Biochemist: The target is a HicA family toxin of a type II toxin-antitoxin system, from a Chloroflexota bacterium, and the binder is a nanobody. Every structure and every verdict on binding here is computed, not measured at the bench. Residues are numbered sequentially along each chain.
Target sequence: MTLRSRYQRTLERIFARPTASDIRWAEVISLMRALDVEISEGSGSRVRFRRDTISAIVHRRHPRPVLSQPAVRTVANFFNDIGVSP
Starting nanobody: QVKLQQSGGGLVQPGGSLRLSCAASESLLLVILAGWYRQAPGNQRELVATITGNGRTSYADSVKGRFTISRDNAKNTVYLQMNNLEPGDTAVYYCNLRKLVDPEGLVDYWGQGTQVTVSS
The first variant carries one swap in CDR2, Ser58Asn. Rank it against the working design, which is the starting nanobody for now: which is predicted to bind the target more strongly?

Structural biologist: Ser58 has no lasting contact with the target. Neither is predicted to be stronger; the two look about equivalent, so the working design stays as it is. Asn58 finds no lasting contact either. Exchanging one small polar side chain for another away from the target probably changes little.

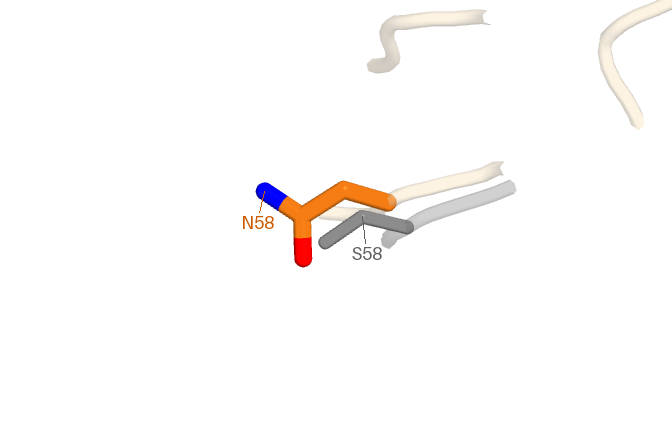
Close-up of Ser58Asn, with the old side chain in gray and the new one in orange; target residues would be blue, but none is close enough to be drawn. These views use one predicted model apiece and draw its polar contacts as dashes; some don't hold up in repeat predictions, and the text doesn't count them.

Biochemist: Next, Gly105Tyr in CDR3. Is it predicted to confer improved recognition of the target?

Structural biologist: Gly105 only grazes the target's Ala34. No: recognition is predicted to worsen greatly, and the working design is kept. The model finds no dependable placement for the variant. A likely reason is bulk, since glycine has no side chain and tyrosine brings a large ring to a spot beside Ala34.

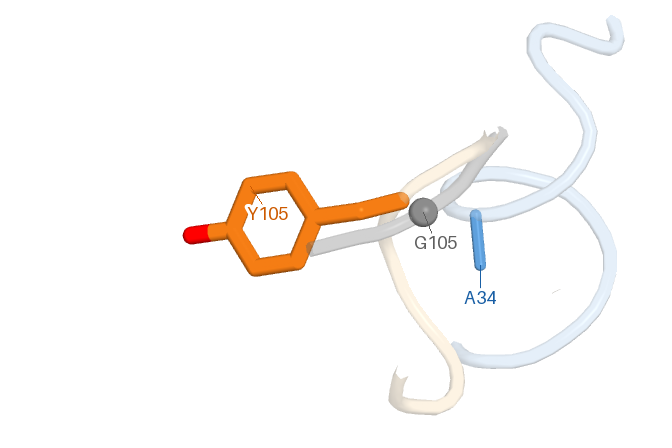
Close-up of Gly105Tyr, laid onto the earlier design's pose, with the target's Ala34.

Biochemist: Now Ile32Thr in CDR1. Which describes this variant better, a predicted stronger binder than the working design or a predicted weaker one?

Structural biologist: Ile32 rests against the target's Leu35 and Val84, both greasy. The variant is predicted to be the weaker binder, by a plain margin, so isoleucine stays. Thr32 makes only slight contact with Leu35, Gly83 and Val84. Threonine is smaller and more polar, which probably costs hydrophobic contact in this design.

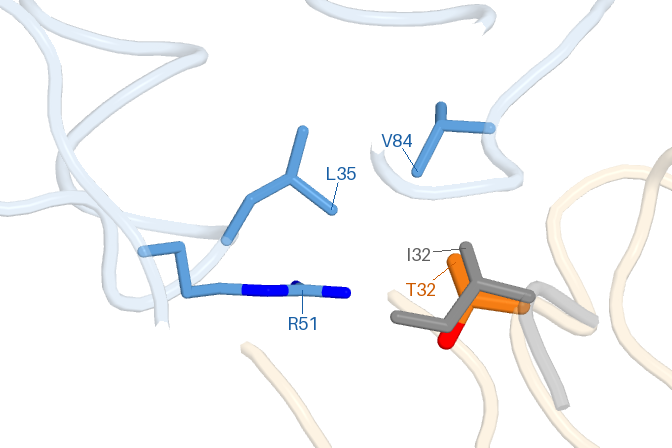
Close-up of Ile32Thr with the target's Leu35, Arg51 and Val84.

Biochemist: Two CDR3 swaps together: Leu100Ile and Gly105Asp. What is the predicted effect on complex formation?

Structural biologist: Leu100 nestles among the target's Tyr7, Ala34 and Leu35, while Gly105 just grazes Ala34. Complex formation is predicted to be strongly disfavoured, and neither swap is kept. The model gives no trustworthy position for either new residue. Aspartate puts a charge beside nonpolar Ala34, which may hurt, but the pair was not separated, so Leu100Ile could share the blame.

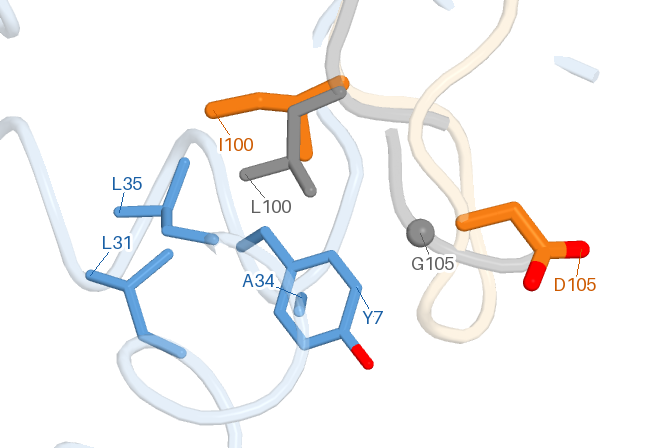
Close-up of Leu100Ile and Gly105Asp with the target's Tyr7, Leu31, Ala34 and Leu35.

Biochemist: Back in CDR1, Leu29Ile. Is it predicted to affect how the binder binds the target?

Structural biologist: Leu29 lightly touches the target's Gln8. The swap doesn't appear to matter: predicted binding is about the same, and the working design keeps leucine. Ile29 sits more firmly against Gln8, while Leu106 of the binder loses its contact with the target's Asp36. Leucine and isoleucine are alike in size and greasiness, which probably explains the small effect.

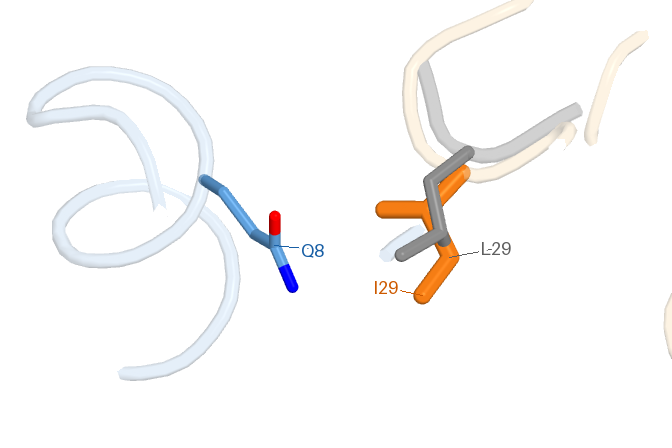
Close-up of Leu29Ile with the target's Gln8.

Biochemist: The next variant joins Ile32Phe in CDR1 to Pro103Gly in CDR3. Set against the working design, which is predicted to be the stronger binder?

Structural biologist: Ile32 lies on the target's Leu35 and Val84, and Pro103 brushes Tyr7. The working design is predicted to be the stronger, by a plain margin, so it stands. Phe32 actually gains contact, touching Leu11 as well as Leu35 and Val84, whereas Gly103 has no lasting contact. Meanwhile the binder's Asp102 trades its salt bridge with the target's Arg6 for a hydrogen bond to Ser5. Losing that charge pairing may contribute, though the two swaps can't be told apart.

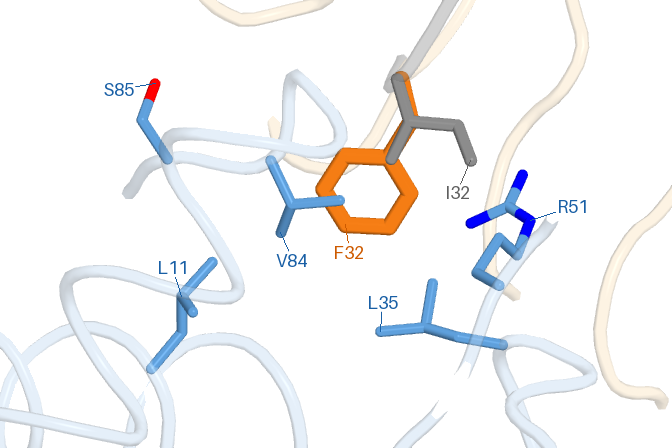
Close-up of Ile32Phe with the target's Leu11, Leu35, Arg51, Val84 and Ser85.

Biochemist: Another pair: Thr52Ile in CDR2 and Asp102Tyr in CDR3. Is recognition of the target predicted to improve?

Structural biologist: Thr52 sits against the target's Gly83. Asp102 contacts Arg6 and Tyr7 and forms a salt bridge with Arg6. Yes, recognition is predicted to improve, and both swaps enter the working design. Ile52 still covers Gly83, and Tyr102 still contacts Arg6 and Tyr7, without the salt bridge. The backbone of Pro103 gains a hydrogen bond to Tyr7, while Asn54 and Arg56 lose some of their contacts. Tyrosine's broad aromatic surface may suit Arg6 and Tyr7, but the gain belongs to the pair.

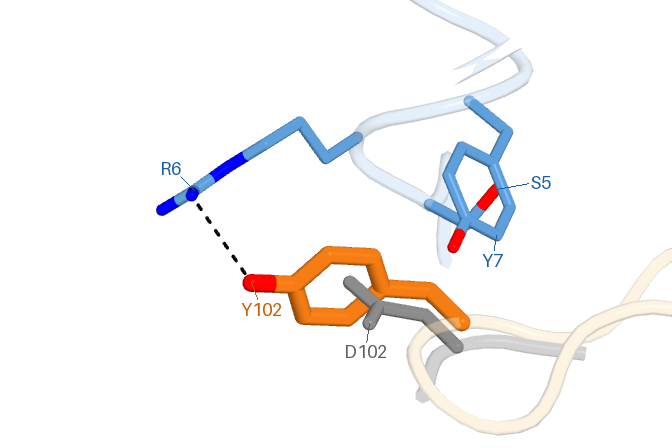
Close-up of Asp102Tyr with the target's Ser5, Arg6 and Tyr7.

Biochemist: On that updated design, Ile32Val in CDR1 comes with Asn54Asp in CDR2. Is the variant predicted to be a stronger binder or a weaker one?

Structural biologist: Ile32 contacts the target's Leu35 and Val84. Asn54 packs against Gly83, and its side chain hydrogen-bonds to the backbone of Asn80. The variant is predicted to be much the weaker binder, so both original residues remain. Neither new residue has a reliable modelled position. Valine is only a little smaller than isoleucine, whereas Asp54 adds a negative charge near the target's Asp81. That repulsion is a plausible cause, not an isolated one.

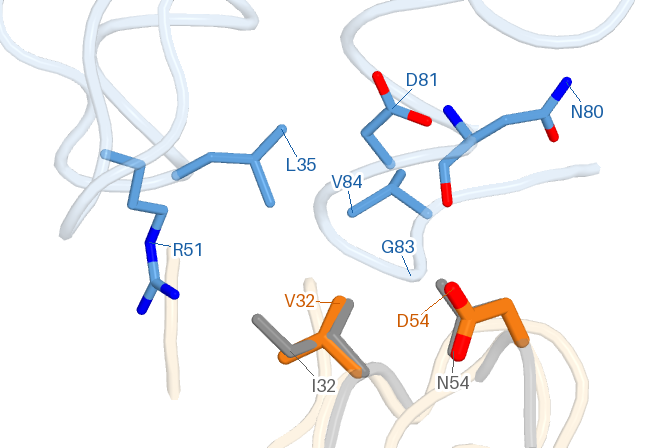
Close-up of Ile32Val and Asn54Asp, laid onto the earlier design's pose, with the target's Leu35, Arg51, Asn80, Asp81, Gly83 and Val84.

Biochemist: A single CDR1 swap, Leu30Ser. How is complex formation predicted to respond?

Structural biologist: Leu30 lies against the target's Gln8. Complex formation is predicted to be strongly disfavoured, and leucine stays. The model no longer places the binder with any confidence. Serine is small and polar, so it probably can't replace the surface leucine offers. With only one swap made, the predicted loss belongs to position 30.

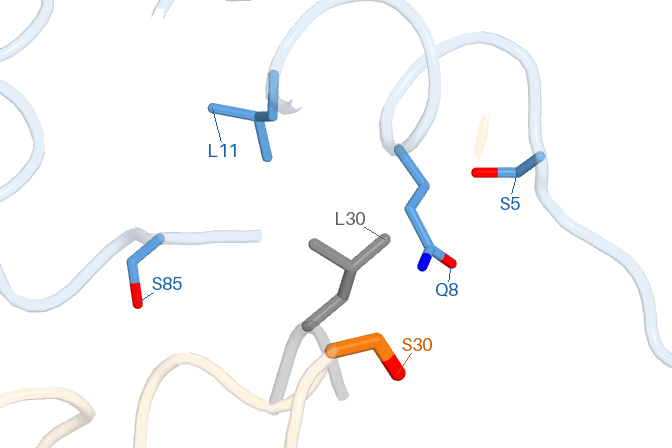
Close-up of Leu30Ser, laid onto the earlier design's pose, with the target's Ser5, Gln8, Leu11 and Ser85.

Biochemist: Now Asn54Tyr in CDR2 with Tyr102Glu in CDR3. Is this pair predicted to affect binding?

Structural biologist: Asn54 hydrogen-bonds to the backbone of the target's Asn80 and packs on Gly83, and Tyr102 covers Arg6 and Tyr7. It seems to: predicted binding weakens greatly, and the working design is unchanged. Neither replacement settles into a believable position. Glu102 could in principle pair with Arg6, but it lacks an aromatic ring, and Tyr54 is much bulkier than asparagine. Either change might be responsible.

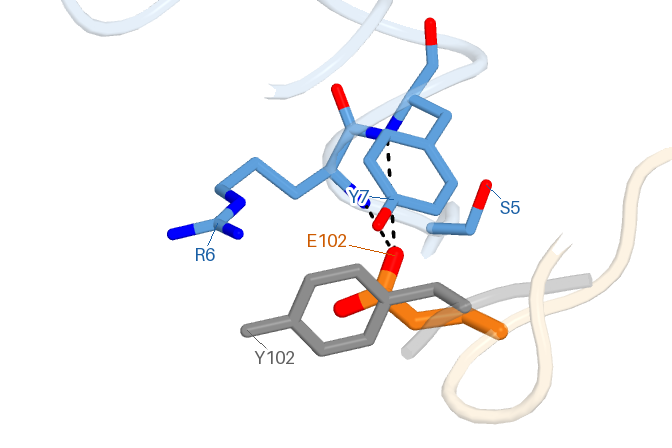
Close-up of Tyr102Glu with the target's Ser5, Arg6 and Tyr7.

Biochemist: Ile32Asp in CDR1 and Arg56Pro in CDR2 come together next. Which is predicted to rank higher, this variant or the working design?

Structural biologist: Ile32 contacts the target's Leu35 and Val84, and Arg56 just reaches Ile54 and Asp81. The working design is predicted to be the far stronger binder, so it carries on. The variant's interface can't be modelled with confidence. A charged aspartate is a poor match for greasy Leu35 and Val84, which probably matters, although Arg56Pro may add to the loss.

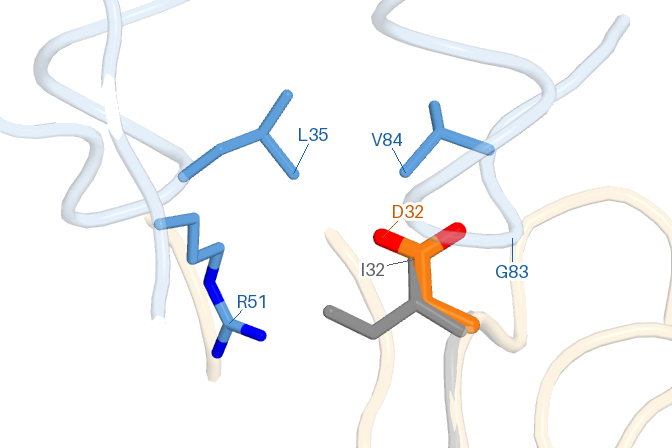
Close-up of Ile32Asp, laid onto the earlier design's pose, with the target's Leu35, Arg51, Gly83 and Val84.

Biochemist: Leu33Glu, also in CDR1, is made alone. Is it predicted to improve recognition?

Structural biologist: Leu33 has no lasting contact with the target. Yes, recognition is predicted to improve, and Glu33 joins the working design. Yet Glu33 has no lasting contact either, so the contacts don't explain the gain.

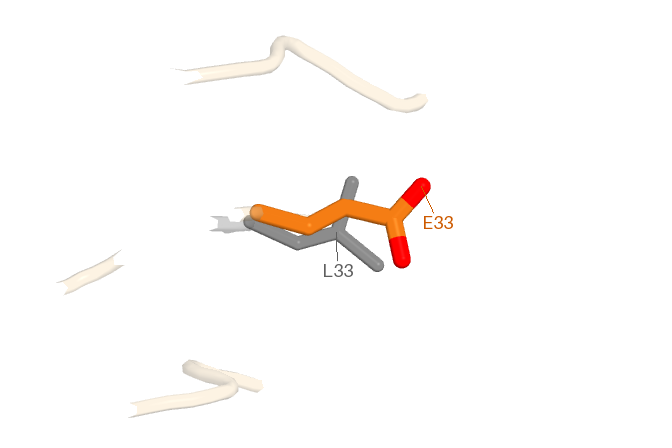
Close-up of Leu33Glu, with no target residue close enough to be drawn.

Biochemist: With Glu33 in place, two more CDR1 swaps: Leu29Gln and Ile32Thr. Is the variant predicted to be a stronger binder or a weaker one?

Structural biologist: Leu29 packs against the target's Gln8, and Ile32 against Leu35 and Val84. A stronger binder, by prediction, and both swaps are carried forward. Gln29 now hydrogen-bonds to Gln8 and contacts Pro86. Thr32 keeps Val84 but gives up Leu35, and the binder's Arg98 no longer sits close to the target's like-charged Arg51. The new polar contact at position 29 may help. Ile32Thr alone was predicted to weaken the starting design, so its effect seems to depend on its surroundings.

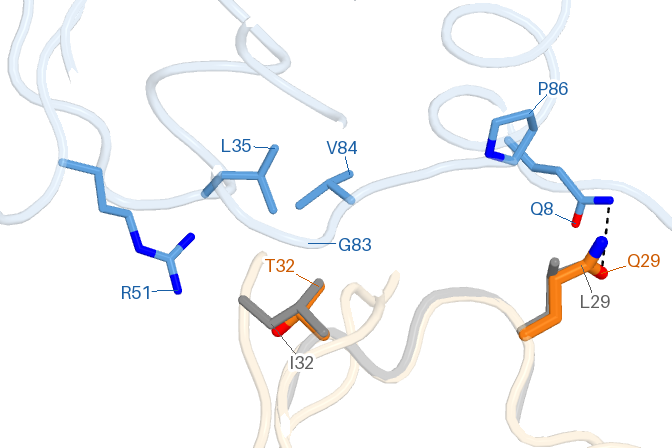
Close-up of Leu29Gln and Ile32Thr with the target's Gln8, Leu35, Arg51, Gly83, Val84 and Pro86.

Biochemist: Position 32 again, now Thr32Leu. What is predicted for complex formation?

Structural biologist: Thr32 touches the target's Val84. Complex formation is predicted to be disfavoured, plainly but not drastically, so threonine stays. Leu32 does regain contact with Leu35 alongside Val84, so more greasy contact isn't enough here. Arg98 also returns to the neighbourhood of the target's Arg51, and repulsion between those positive charges may offset the gain.

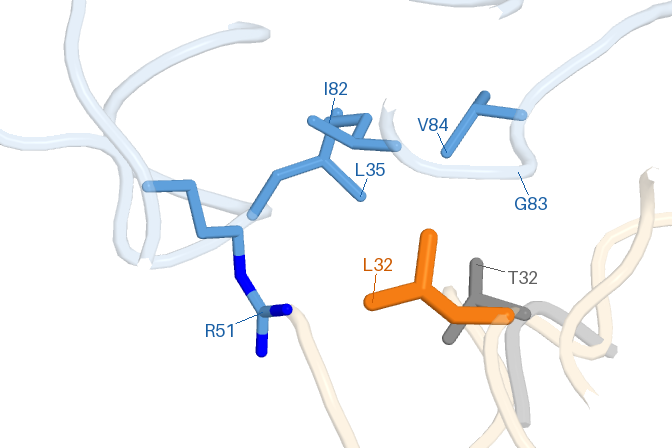
Close-up of Thr32Leu with the target's Leu35, Arg51, Ile82, Gly83 and Val84.

Biochemist: In CDR3, Val101Pro pairs with Tyr102Asn. Is binding predicted to change?

Structural biologist: Val101 barely meets the target's Tyr7. Tyr102 packs on Arg6 and Tyr7 and now also hydrogen-bonds to Arg6. It seems to: predicted binding weakens greatly, and neither swap is kept. The model offers no convincing placement for the new residues. Asparagine lacks tyrosine's aromatic surface, a likely handicap, but proline's part can't be ruled out.

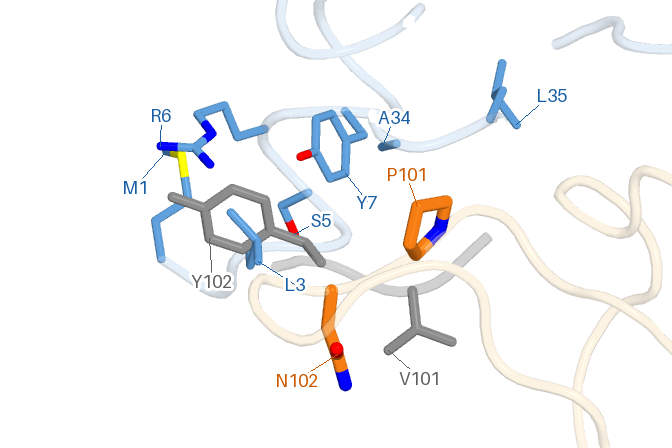
Close-up of Val101Pro and Tyr102Asn with the target's Met1, Leu3, Ser5, Arg6, Tyr7, Ala34 and Leu35.

Biochemist: Leu106Arg, alone, near the end of CDR3. Which is predicted to be the stronger binder, variant or working design?

Structural biologist: Leu106 packs on the target's Leu35, and its backbone hydrogen-bonds with the backbone of Ala34. The working design is predicted to be far stronger, and it keeps leucine. In the variant the binder is modelled in a different pose, with Arg106 making no lasting contact. A charged arginine is probably a poor partner for greasy Leu35.

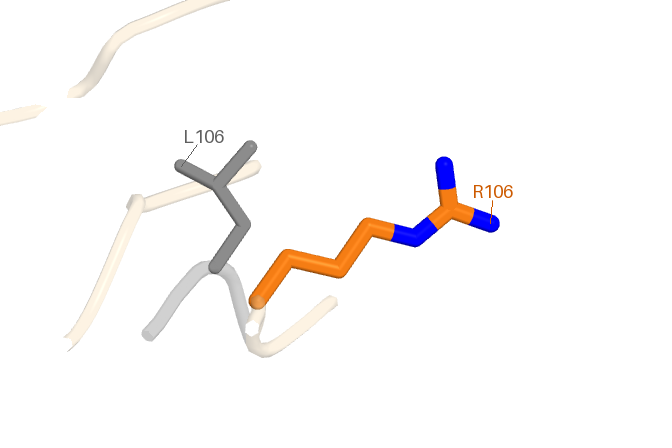
Close-up of Leu106Arg, with the old binder laid onto the new pose and no target residue close enough to be drawn.

Biochemist: Two CDR3 swaps together: Tyr102Phe and Leu106Ile. Is recognition predicted to be better?

Structural biologist: Tyr102 packs on the target's Arg6 and Tyr7 and hydrogen-bonds to Arg6. Leu106 covers Leu35 and shares a backbone hydrogen bond with Ala34. No, recognition is predicted to worsen greatly, so both residues stay. Phe102 still packs on Arg6 and Tyr7, and Ile106 on Leu35, but both hydrogen bonds are gone. Phenylalanine lacks tyrosine's hydroxyl, so losing polar contact is a reasonable suspect. The two swaps remain unseparated.

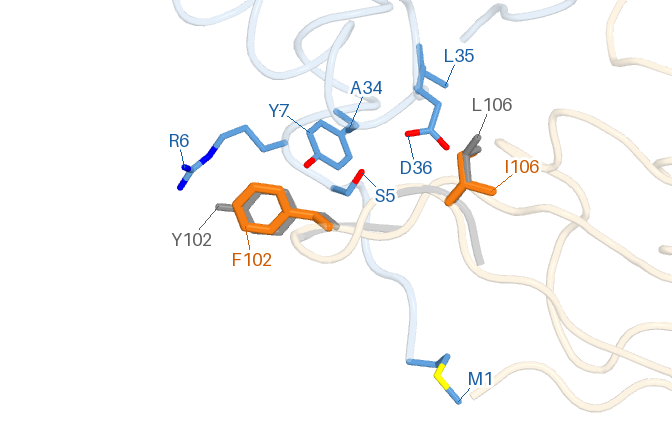
Close-up of Tyr102Phe and Leu106Ile with the target's Met1, Ser5, Arg6, Tyr7, Ala34, Leu35 and Asp36.

Biochemist: Ser58Asn returns in CDR2, this time with Tyr102Asp in CDR3. Is the variant predicted to be stronger or weaker than the working design?

Structural biologist: Ser58 has no lasting contact, while Tyr102 packs on the target's Arg6 and Tyr7 and hydrogen-bonds to Arg6. A weaker binder, by a plain predicted margin, so neither swap is adopted. Asp102 contacts Ser5, Arg6 and Tyr7, and it regains the salt bridge with Arg6, yet Pro103 loses its backbone hydrogen bond to Tyr7. Charge pairing apparently doesn't make up for the lost aromatic ring. Ser58Asn alone made little predicted difference to the starting design, which points towards position 102 without proving it.

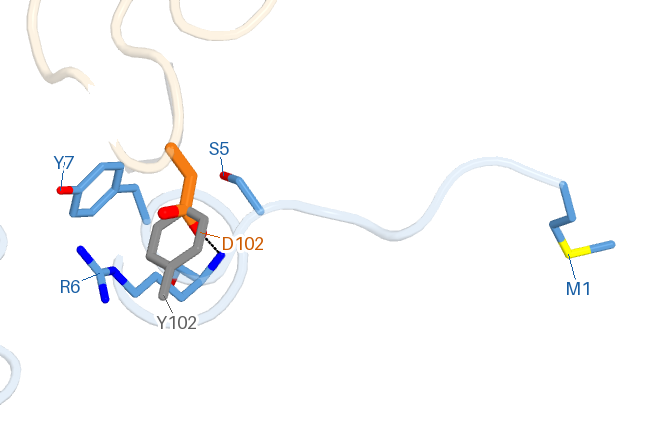
Close-up of Tyr102Asp with the target's Met1, Ser5, Arg6 and Tyr7.

Biochemist: So which design comes out best overall in the predictions?

Structural biologist: The working design as it now stands, with Leu29Gln, Ile32Thr, Leu33Glu, Thr52Ile and Asp102Tyr. It is predicted to be a far stronger binder than the starting nanobody.
Final nanobody: QVKLQQSGGGLVQPGGSLRLSCAASESLQLVTEAGWYRQAPGNQRELVATIIGNGRTSYADSVKGRFTISRDNAKNTVYLQMNNLEPGDTAVYYCNLRKLVYPEGLVDYWGQGTQVTVSS

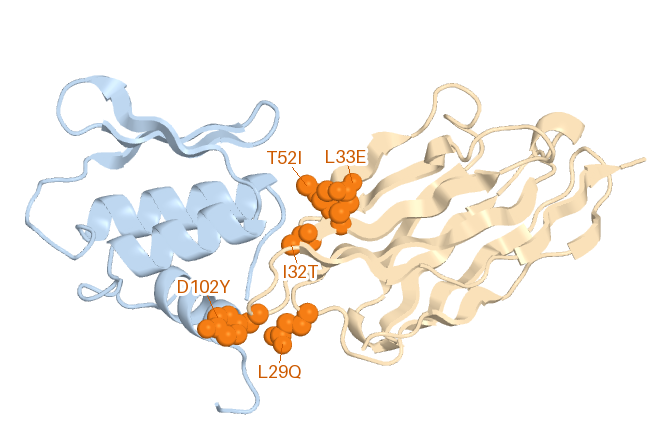
The whole final complex, with the target in pale blue, the binder in pale orange and the side chains that differ from the start as orange spheres.

Biochemist: What, then, does this target want from a binder?

Structural biologist: The predictions favor a greasy core in CDR3. Leu100 meets the target's Tyr7, Ala34 and Leu35, and Leu106 meets Leu35. Arginine at 106 is heavily penalised on its own. Isoleucine at either position appeared only in poor pairs, so its own cost is uncertain. Position 105 favors glycine: tyrosine fails there alone, and aspartate fails in company.

Position 102 favors tyrosine, which offers both an aromatic ring and a hydrogen bond to the target's Arg6. Aspartate, glutamate, asparagine and phenylalanine all rank lower in its place, though always alongside a second swap.

In CDR1, position 30 wants a greasy leucine against Gln8, not serine. Gln29 adds a polar contact to Gln8, but it arrived with Thr32, so their shares are unknown. Position 32 depends on context: threonine loses to isoleucine in the starting design, yet beats leucine in the final one. Aspartate there is best avoided, with the caveat that it was tried only beside Arg56Pro. Glu33 is favored for reasons the contacts don't show.

In CDR2, Ile52 and Gly53 lie along the target's Gly83, with Gly53 bonding through its backbone. Asn54 reaches the backbone of Asn80 and Asp81, so a modest, uncharged polar side chain seems to suit it. Aspartate and tyrosine both did badly there in the predictions, but each had a companion swap.